# Side-chain swaps in a minibinder against a Nocardiaceae OB-fold protein

The surface covered by the binder consisted mostly of β-strands. It included the target's exposed N-terminal strand, a sheet face of aromatic and small polar side chains, and neighboring loops bearing prolines and acidic residues. The target was a Zn-ribbon domain-containing OB-fold protein from Nocardiaceae.

Target sequence: MTTFVAPTDLFRVDGDRVYLIASRSSTSDHLVFPAESDQEVVELAPEGLLYTWTSQEFPPPSPPALPDGEFRPFGVGYVEFPEGLLVEGRLTTCNPDELTIDGRMRVVVVPFAGGDTFAFAPVTDSAEGGQ

Starting minibinder, 94 residues: GLLYLRIEPVKIPAKEAKDYKDAVELFFEQDEDVEFEISPIENKVNNPDTEKAFLVMVRKKGGEDYVYALVIVRYDKDEDEYEIIGDSQHEYYN

Here is the predicted structure of the unmutated complex.
């Protein structure tokens, strides 16, 4: 069944790392995201592996208020975290040359709807290697 | 702010659903309070032998904003069942 949830405290920022806030059921030991208020908090690792993804290429039937009035395609995917949880989120890119199934994805903060939310960005070695 | 659509895992016998897409349709059609539309866009999946994914736009009836759900469907050969998996989360456009 489906349930609409309006969560708070989706993530915590610590320097350049962003940690999603999940919770664990005391009964089943399963993790869920967003966290449920009556469960033990578990912060996820700042990276996971891309499990699946797609892009939304068409405007929705109920268009959002866009600053310039244009719909822009966006990516969405699941990232599998080391703790054993799949989390759906927006991707910072929908370029298939930049996205690899089982590729490393890091959690980032992006502007959305007048505030901030999380997204997933591919991890690249270019910044570390200086090559 | 943001709203999320939590999807509870459910199993759908293959005698009730003709294929992966039909399983998604049956899952959402059971919810009398929502409208949905399955995107025609094909998806990249981790386990393509047994899984497919569908981008589904979902809203409450009478509501204005859609939530996008990337829904994973797994076929269980031993039980002859489709399983809707994953706790999905979604962002509204306002």
């Amino acid at each position: 069944m489906t349930t609409f949830v309006a969560p708070t405290d989706l993530f915590r920022v610590d320097g350049d790392r962003v940690y999603l806030i999940a919770s664990r059921s005391s009964t089943s030991d399963h993790l869920v995201f967003p966290a449920e208020s009556d469960q033990e908090v578990v912060e996820l690792a700042p990276e996971g592996l891309l499990y699946t993804w797609t892009s939304q290429e068409f405007p929705p039937p109920s268009p959002p208020a866009l600053p310039d009035g244009e719909f822009r395609p966006f990516g969405v995917g699941y990232v599998e975290f080391p703790e054993g949880l799949l989390v759906e989120g927006r991707l910072t890119t929908c370029n298939p040359d930049e996205l690899t199934i089982d590729g490393r994805m890091r959690v980032v903060v992006v502007p959305f709807a007048g505030g901030d939310t999380f997204a997933f960005a591919p991890v690249t070695d270019s910044a570390e290697g200086g090559q | 702010g943001l709203l999320y659509l939590r999807i509870e895992p459910v199993k759908i016998p293959a005698k009730e659903a003709k294929d992966y897409k039909d399983a998604v349709e049956l899952f959402f059609e059971q919810d009398e309070d929502v409208e949905f539309e399955i995107s025609p866009i094909e998806n990249k999946v981790n386990n393509p032998d047994t899984e497919k994914a569908f981008l589904v736009m979902v809203r409450k009836k009478g509501g204005e904003d859609y939530v996008y759900a990337l829904v994973i469907v797994r076929y269980d050969k031993d039980e002859d069942e489709y399983e809707i998996i994953g706790d999905s989360q979604h962002e509204y456009y306002n």

Nothing here was measured: the structures were predicted, and each effect on binding was a computational judgment of the modelled interface. Each variant was made from the baseline, meaning the best design so far, and ranked against it.

## L5R and V34I

With L5R and V34I, predicted binding went down. Binder Leu5, in strand 1, had rested against target Thr2 and Phe4, and binder Val34, in strand 3, had met the same phenylalanine. Neither replacement kept a steady contact. The pose shifted, and binder Glu8 lost its backbone hydrogen bond to target Met1. A charged arginine probably suited this nonpolar cluster poorly, although the bulkier isoleucine may have contributed. The starting design remained the baseline.

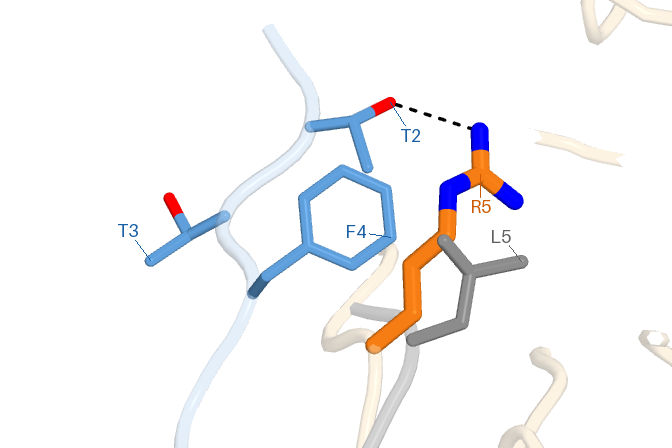
L5R, with the old side chain in gray, the new one in orange, and target Thr2, Thr3 and Phe4 in blue. Each close-up shows one of several predicted models, with close polar atoms joined by dashes; the discussion ignores those that don't recur across predictions.

## R6T, N46W and Y93V

The computed verdict on R6T, N46W and Y93V was a setback. Binder Arg6, in strand 1, had formed a salt bridge with target Glu36. In the binder's loops, Asn46 had hydrogen-bonded to target Tyr51 and Asp102, and Tyr93 had lain against target Phe74 and Arg90.

The variant docked differently, with Thr6 on target Leu85, Trp46 on target Trp53 and Pro96, and Val93 on target Phe112. These new contacts apparently did not make up for the old ones, but no single swap could be blamed. None was kept.

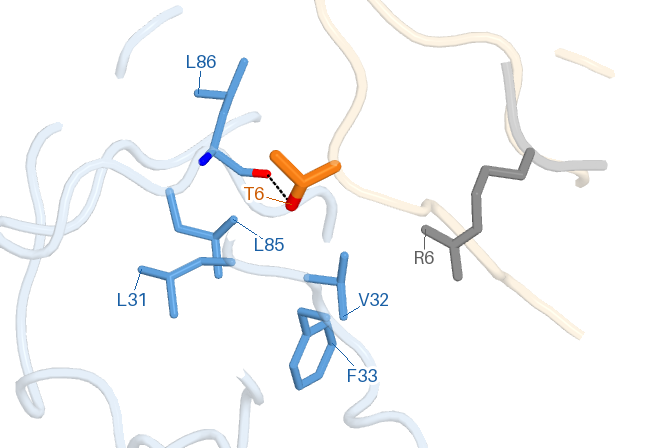
R6T, with the old binder laid onto the new pose, beside target Leu31, Val32, Phe33, Leu85 and Leu86.

## N46K

Variant N46K behaved in the prediction as a binder equivalent to the baseline. Like the asparagine before it, the loop lysine paired its backbone with target Tyr51 and leaned on target Ile101. It also formed salt bridges with target Glu80 and Asp102. The charges were complementary, but the cost of desolvating and ordering a flexible lysine may have cancelled the benefit. The baseline did not change.

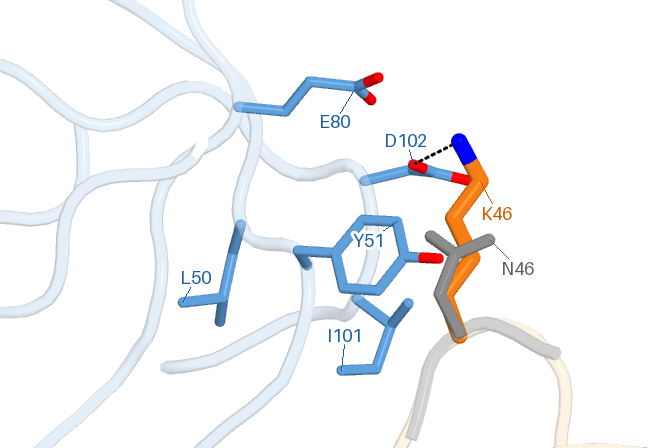
N46K beside target Tyr51, Glu80, Ile101 and Asp102.

## L5A and E64R

The binder carrying L5A and E64R was predicted to underperform the baseline. Binder Ala5 gave up the leucine's contacts with target Thr2 and Phe4 and only grazed target Phe33. In a binder loop, Arg64 lost the backbone hydrogen bond that Glu64 had made to target Ser62. The pose shifted, and binder Tyr4 no longer paired with target Val5. Leucine's bulk may have helped hold those strands together, though its effect was not isolated. Both swaps were dropped.

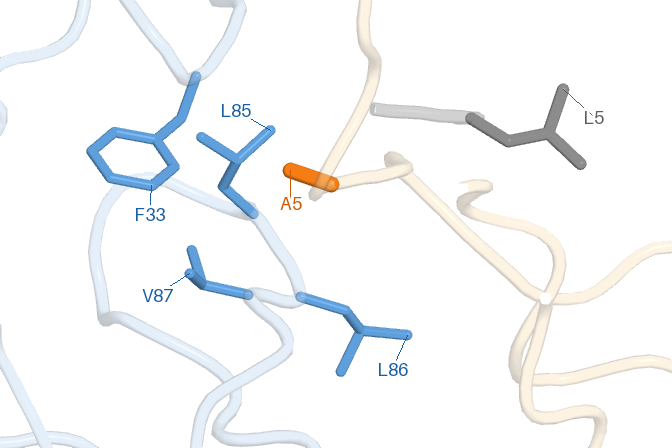
L5A, with the old binder laid onto the new pose, near target Phe33, Leu85, Leu86 and Val87.

## L70R

L70R sharply lowered predicted affinity. Binder Leu70, in strand 5, had sat against target Gly77, Tyr78 and Glu88, with its backbone hydrogen-bonded to the latter two. With arginine there, the binder could not be placed reliably on the target. A glycine in a sheet leaves room for a neighboring nonpolar side chain, and burying a long, charged one in that space was probably too costly. Leu70 stayed.

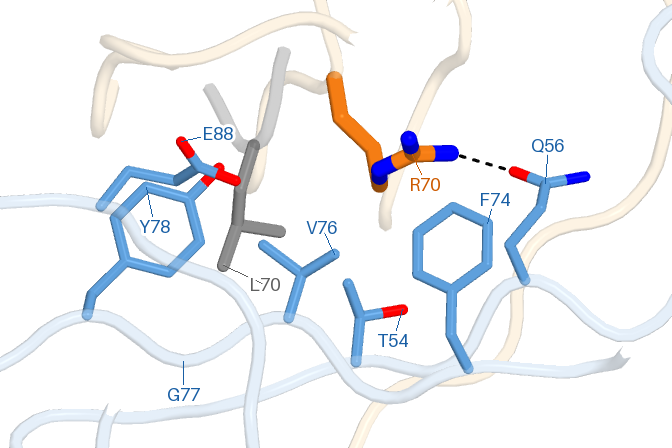
L70R with target Thr54, Val76, Gly77, Tyr78 and Glu88.

## D31T and A69R

Modelled binding fell with D31T and A69R. Binder Asp31, in a loop, had hydrogen-bonded to target Thr2, while binder Ala69, in strand 5, had just brushed target Glu88. The variant adopted a different pose in which neither new residue held a contact. Either the lost hydrogen bond or crowding from a large arginine beside binder Leu70 could have been responsible. The pair was not carried forward.

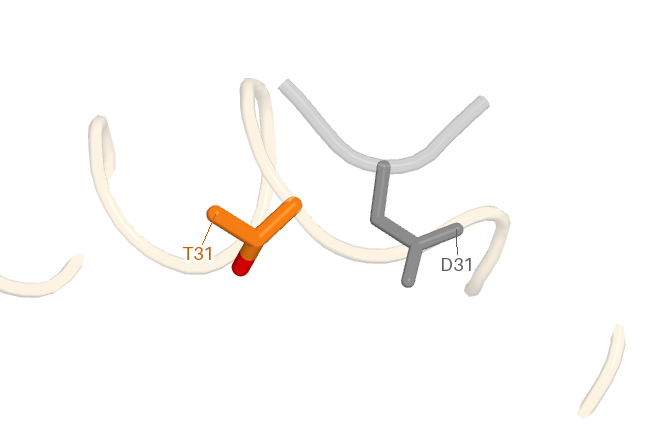
D31T, with the old binder laid onto the new pose and no target residue close enough to draw.

## F27L

In summary, F27L was a neutral change in predicted binding. Binder Phe27, in helix 1, had covered target Met1 and Thr2, whereas the smaller leucine scarcely reached Met1. Aromatic packing at the very tip of the target chain therefore seemed to contribute little. The baseline kept Phe27.

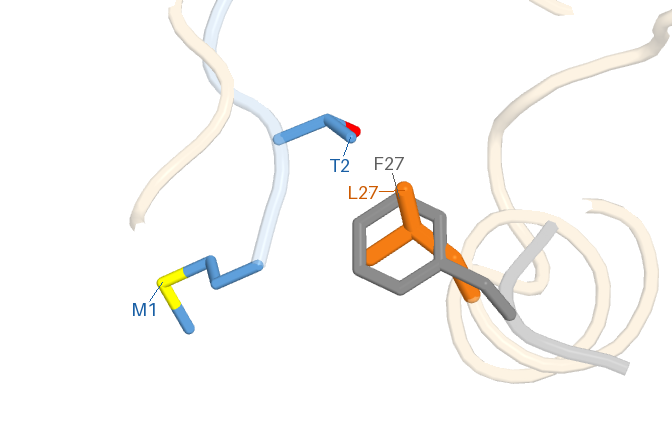
F27L beside target Met1 and Thr2.

## V45H, N46R and Y66N

The variant with V45H, N46R and Y66N was computed to bind about as well as the baseline. All three swaps lay in binder loops. His45 hydrogen-bonded to target Thr52, which valine had only skimmed. Arg46 kept the backbone pairing with target Tyr51 and formed salt bridges with target Glu80 and Asp102. Asn66 lost the tyrosine's contact with target Pro61. Gains and losses may have balanced, or each may have been small. The starting design was still the baseline.

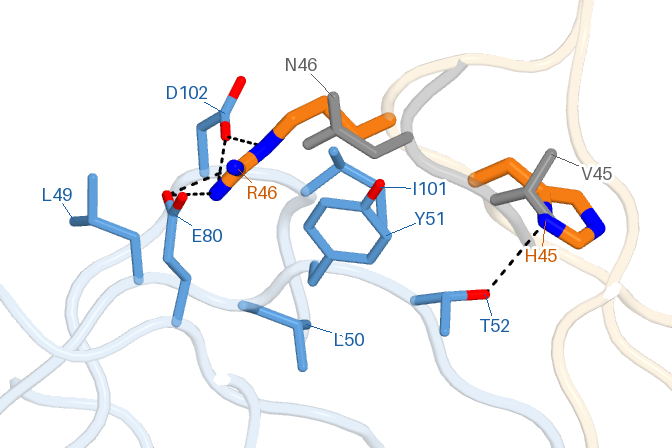
N46R and V45H near target Tyr51, Thr52, Glu80, Ile101 and Asp102.

## Y4F and S39L

Carrying Y4F and S39L, the binder outperformed the baseline in predicted binding. In strand 1, binder Phe4 preserved the tyrosine's backbone pairing with target Val5 and its seat among target Pro7, Leu10 and Pro34, and it also reached target Phe118. Removing the hydroxyl plausibly suited this nonpolar pocket.

In a binder loop, Ser39 had hardly met target Gln56, while Leu39 settled against target Pro60. Both swaps added hydrophobic contact, so the credit could not be divided. This variant became the baseline.

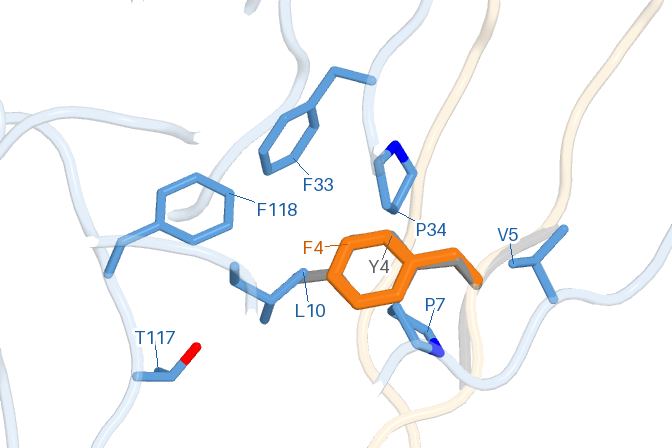
Y4F among target Val5, Pro7, Leu10, Pro34 and Phe118.

## I72M

I72M left expected affinity essentially unchanged. In binder strand 5, methionine covered target Tyr51, Thr52 and Tyr78 just as isoleucine had, while some contacts came and went elsewhere. This aromatic patch appeared to accept either a branched or a flexible hydrophobic side chain. Ile72 was retained.

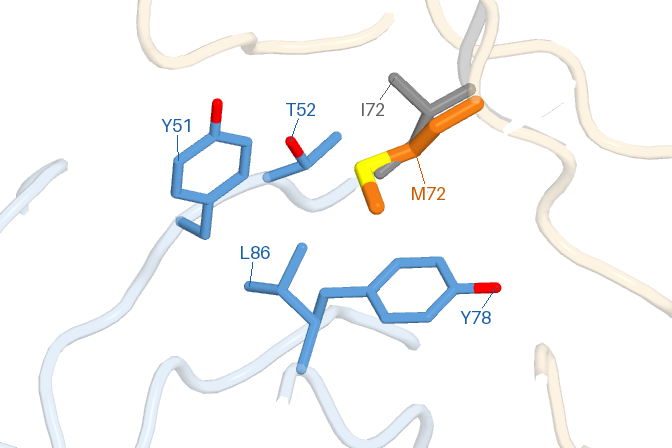
I72M with target Tyr51, Thr52, Tyr78 and Leu86.

## R6T

With R6T alone, predicted binding dropped. Binder Arg6 had paired its backbone with target Thr3, hydrogen-bonded to the backbone of target Pro34 and formed the salt bridge with target Glu36. Threonine held no steady contact. The pose shifted, and binder Leu2, Leu3 and Phe4 lost contacts too, including the pairing with target Val5. Arginine's reach and charge probably tethered strand 1 to the target loop in a way that a short, neutral residue could not. Arg6 stayed.

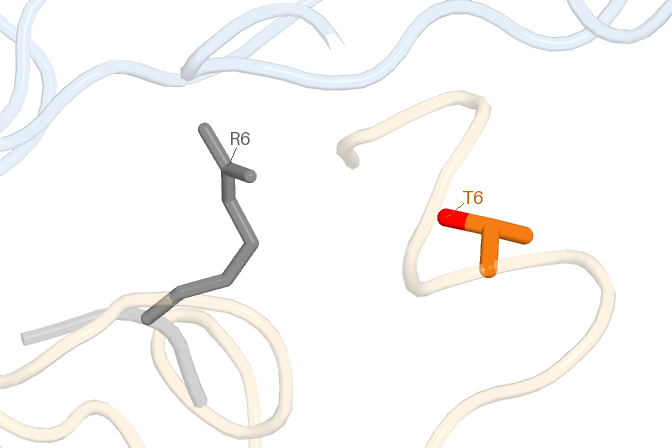
R6T, with the old binder laid onto the new pose and no target residue near enough to be shown.

## E8K, V34A and L70I

E8K, V34A and L70I amounted to a predicted setback. In its loop, binder Lys8 kept the backbone hydrogen bond to target Met1. Binder Val34 had been only marginally in contact in this baseline, as was the alanine that replaced it. Binder Ile70 retained the backbone bonds to target Tyr78 and Glu88 and additionally touched target Trp53 and Thr54.

Elsewhere, binder Leu3 and Arg6 lost packing against target Ala6 and Glu36, respectively. The contacts did not clearly explain the decline, and the swaps were discarded.

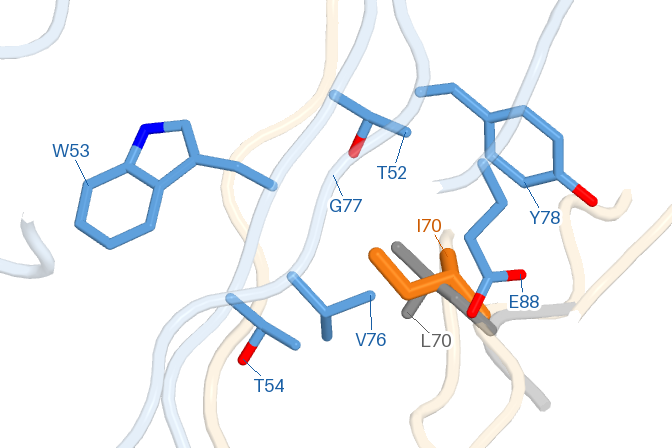
L70I with target Trp53, Thr54, Val76, Gly77, Tyr78 and Glu88.

## D31W, E37L and E51F

The variant with D31W, E37L and E51F was modelled as a compromised binder. Binder Trp31 lay against target Thr2 without the aspartate's hydrogen bond. In strand 4, binder Phe51 made only glancing contact with target Tyr51, to which Glu51 had hydrogen-bonded. In strand 3, binder Leu37 lost the glutamate's faint contact with target Pro61 and Ser62. The target's threonine and tyrosine hydroxyls probably preferred polar partners, though the swaps were not tested separately. The baseline stood.

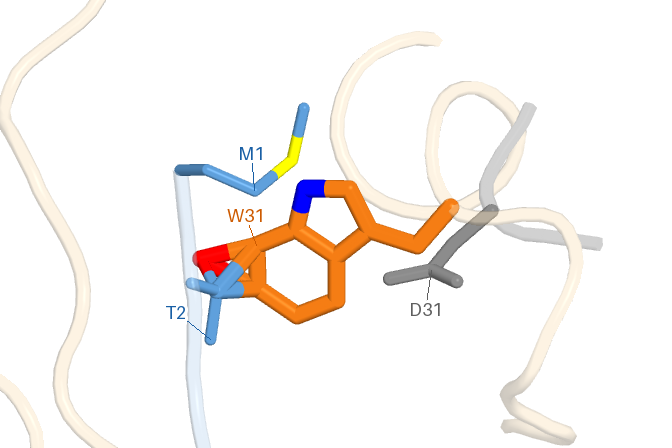
D31W beside target Met1 and Thr2.

## F27M and K44R

The binder with F27M and K44R matched the baseline in computed binding. Binder Met27 lost the phenylalanine's contact with target Thr2, again suggesting that this helix position mattered little. In the binder loop, Arg44 reproduced the lysine's backbone hydrogen bonds to target Thr52 and Trp53 and its contact with that tryptophan. Both side chains have a long aliphatic stem, which may explain their equivalence. Neither swap was adopted.

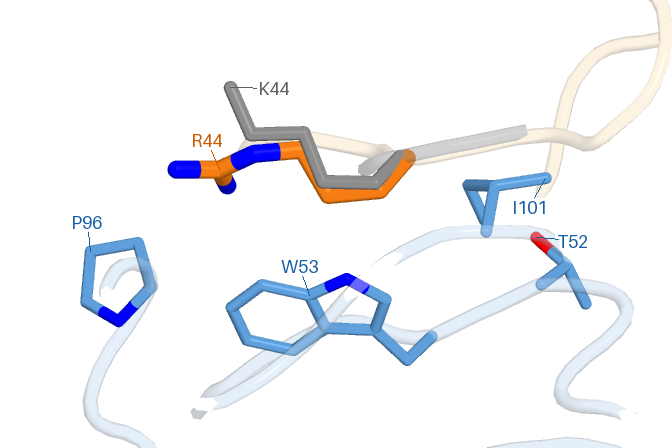
K44R near target Thr52, Trp53, Pro96 and Ile101.

## I41T, E42K and N46K

Together, I41T, E42K and N46K raised predicted affinity. All lay in the same binder loop. Where Ile41 had simply rested on target Thr54, Thr41 hydrogen-bonded to it and touched target Gln56. Lys42 kept the glutamate's backbone bond to target Thr54, and Lys46 formed salt bridges with target Glu80 and Asp102.

N46K alone had been neutral on the earlier baseline, so the gain may have come from the polar threonine, the charge reversal at position 42 against an acidic target, or the combination. All three swaps entered the baseline.

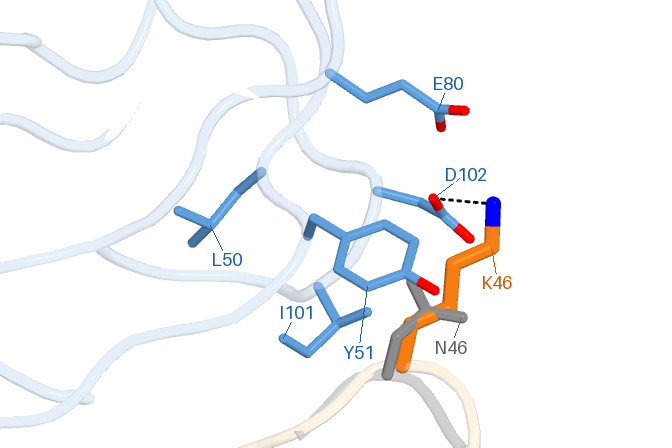
N46K with target Leu50, Tyr51, Glu80, Ile101 and Asp102.

## N43P

With N43P, predicted binding went up. Binder Asn43 had both touched and hydrogen-bonded to target Thr54, and proline kept only the packing. Binder Thr41 and Lys42 also lost their hydrogen bonds to that threonine, although Thr41 now nestled against it and binder His90 gained contact with target Glu88. The contacts alone did not account for the improvement. Proline restricts the backbone and may have stabilized a loop shape that fitted the target. The swap was kept.

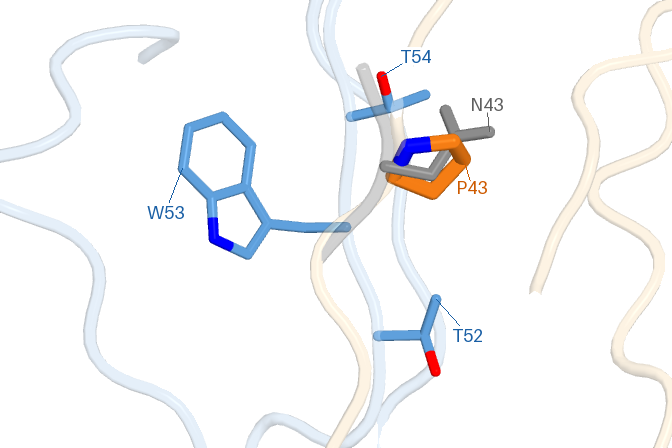
N43P beside target Thr52, Trp53 and Thr54.

## Y4F, S39L, I41T, E42K, N43P and N46K combined

The best design of the series carried these six swaps. It ranked far above the starting design, and its interface was predicted with confidence.

Final sequence: GLLFLRIEPVKIPAKEAKDYKDAVELFFEQDEDVEFEILPTKPKVKNPDTEKAFLVMVRKKGGEDYVYALVIVRYDKDEDEYEIIGDSQHEYYN

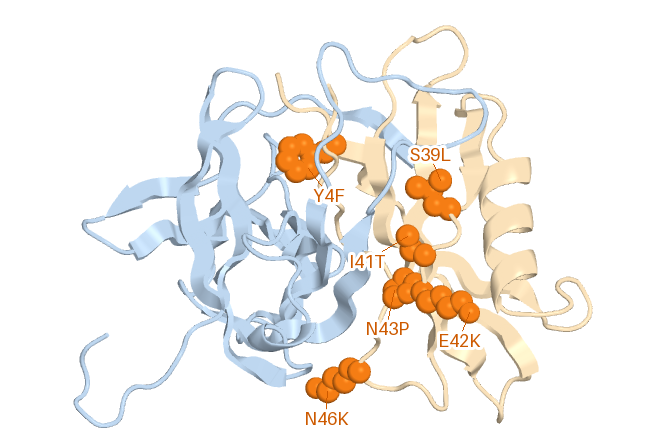
The whole final complex, with the target in pale blue, the binder in pale orange and the side chains that differ from the start as orange spheres.

## What the predictions favored for this target

Along the target's N-terminal strand, the predictions favored backbone pairing supported by the binder's side chains. These were an aromatic ring at position 4, a leucine at position 5 against target Phe4, and an arginine at position 6 long enough to reach target Pro34 and Glu36.

On the sheet face, they favored leucine at binder position 70 over target Gly77 and Tyr78, while position 72 accepted isoleucine or methionine. Hydrogen-bonding residues seemed preferable at binder positions 31 and 51, opposite target Thr2 and Tyr51, although that evidence came from combined swaps.

The binder loop spanning positions 41 to 46 fared best with Thr41, Lys42, Pro43 and Lys46, and with its backbone paired to target Tyr51 and Trp53. Position 44 took lysine or arginine. A positive charge at position 46 complemented target Glu80 and Asp102 but was not enough alone.

The clearest things to avoid in the binder were arginine at position 70 and a short, neutral threonine at position 6. Variants that charged or shrank Leu5, or replaced Asp31, also ranked lower. Extra contacts did not reliably mean better predicted binding, and every variant that displaced the pose fell below its baseline.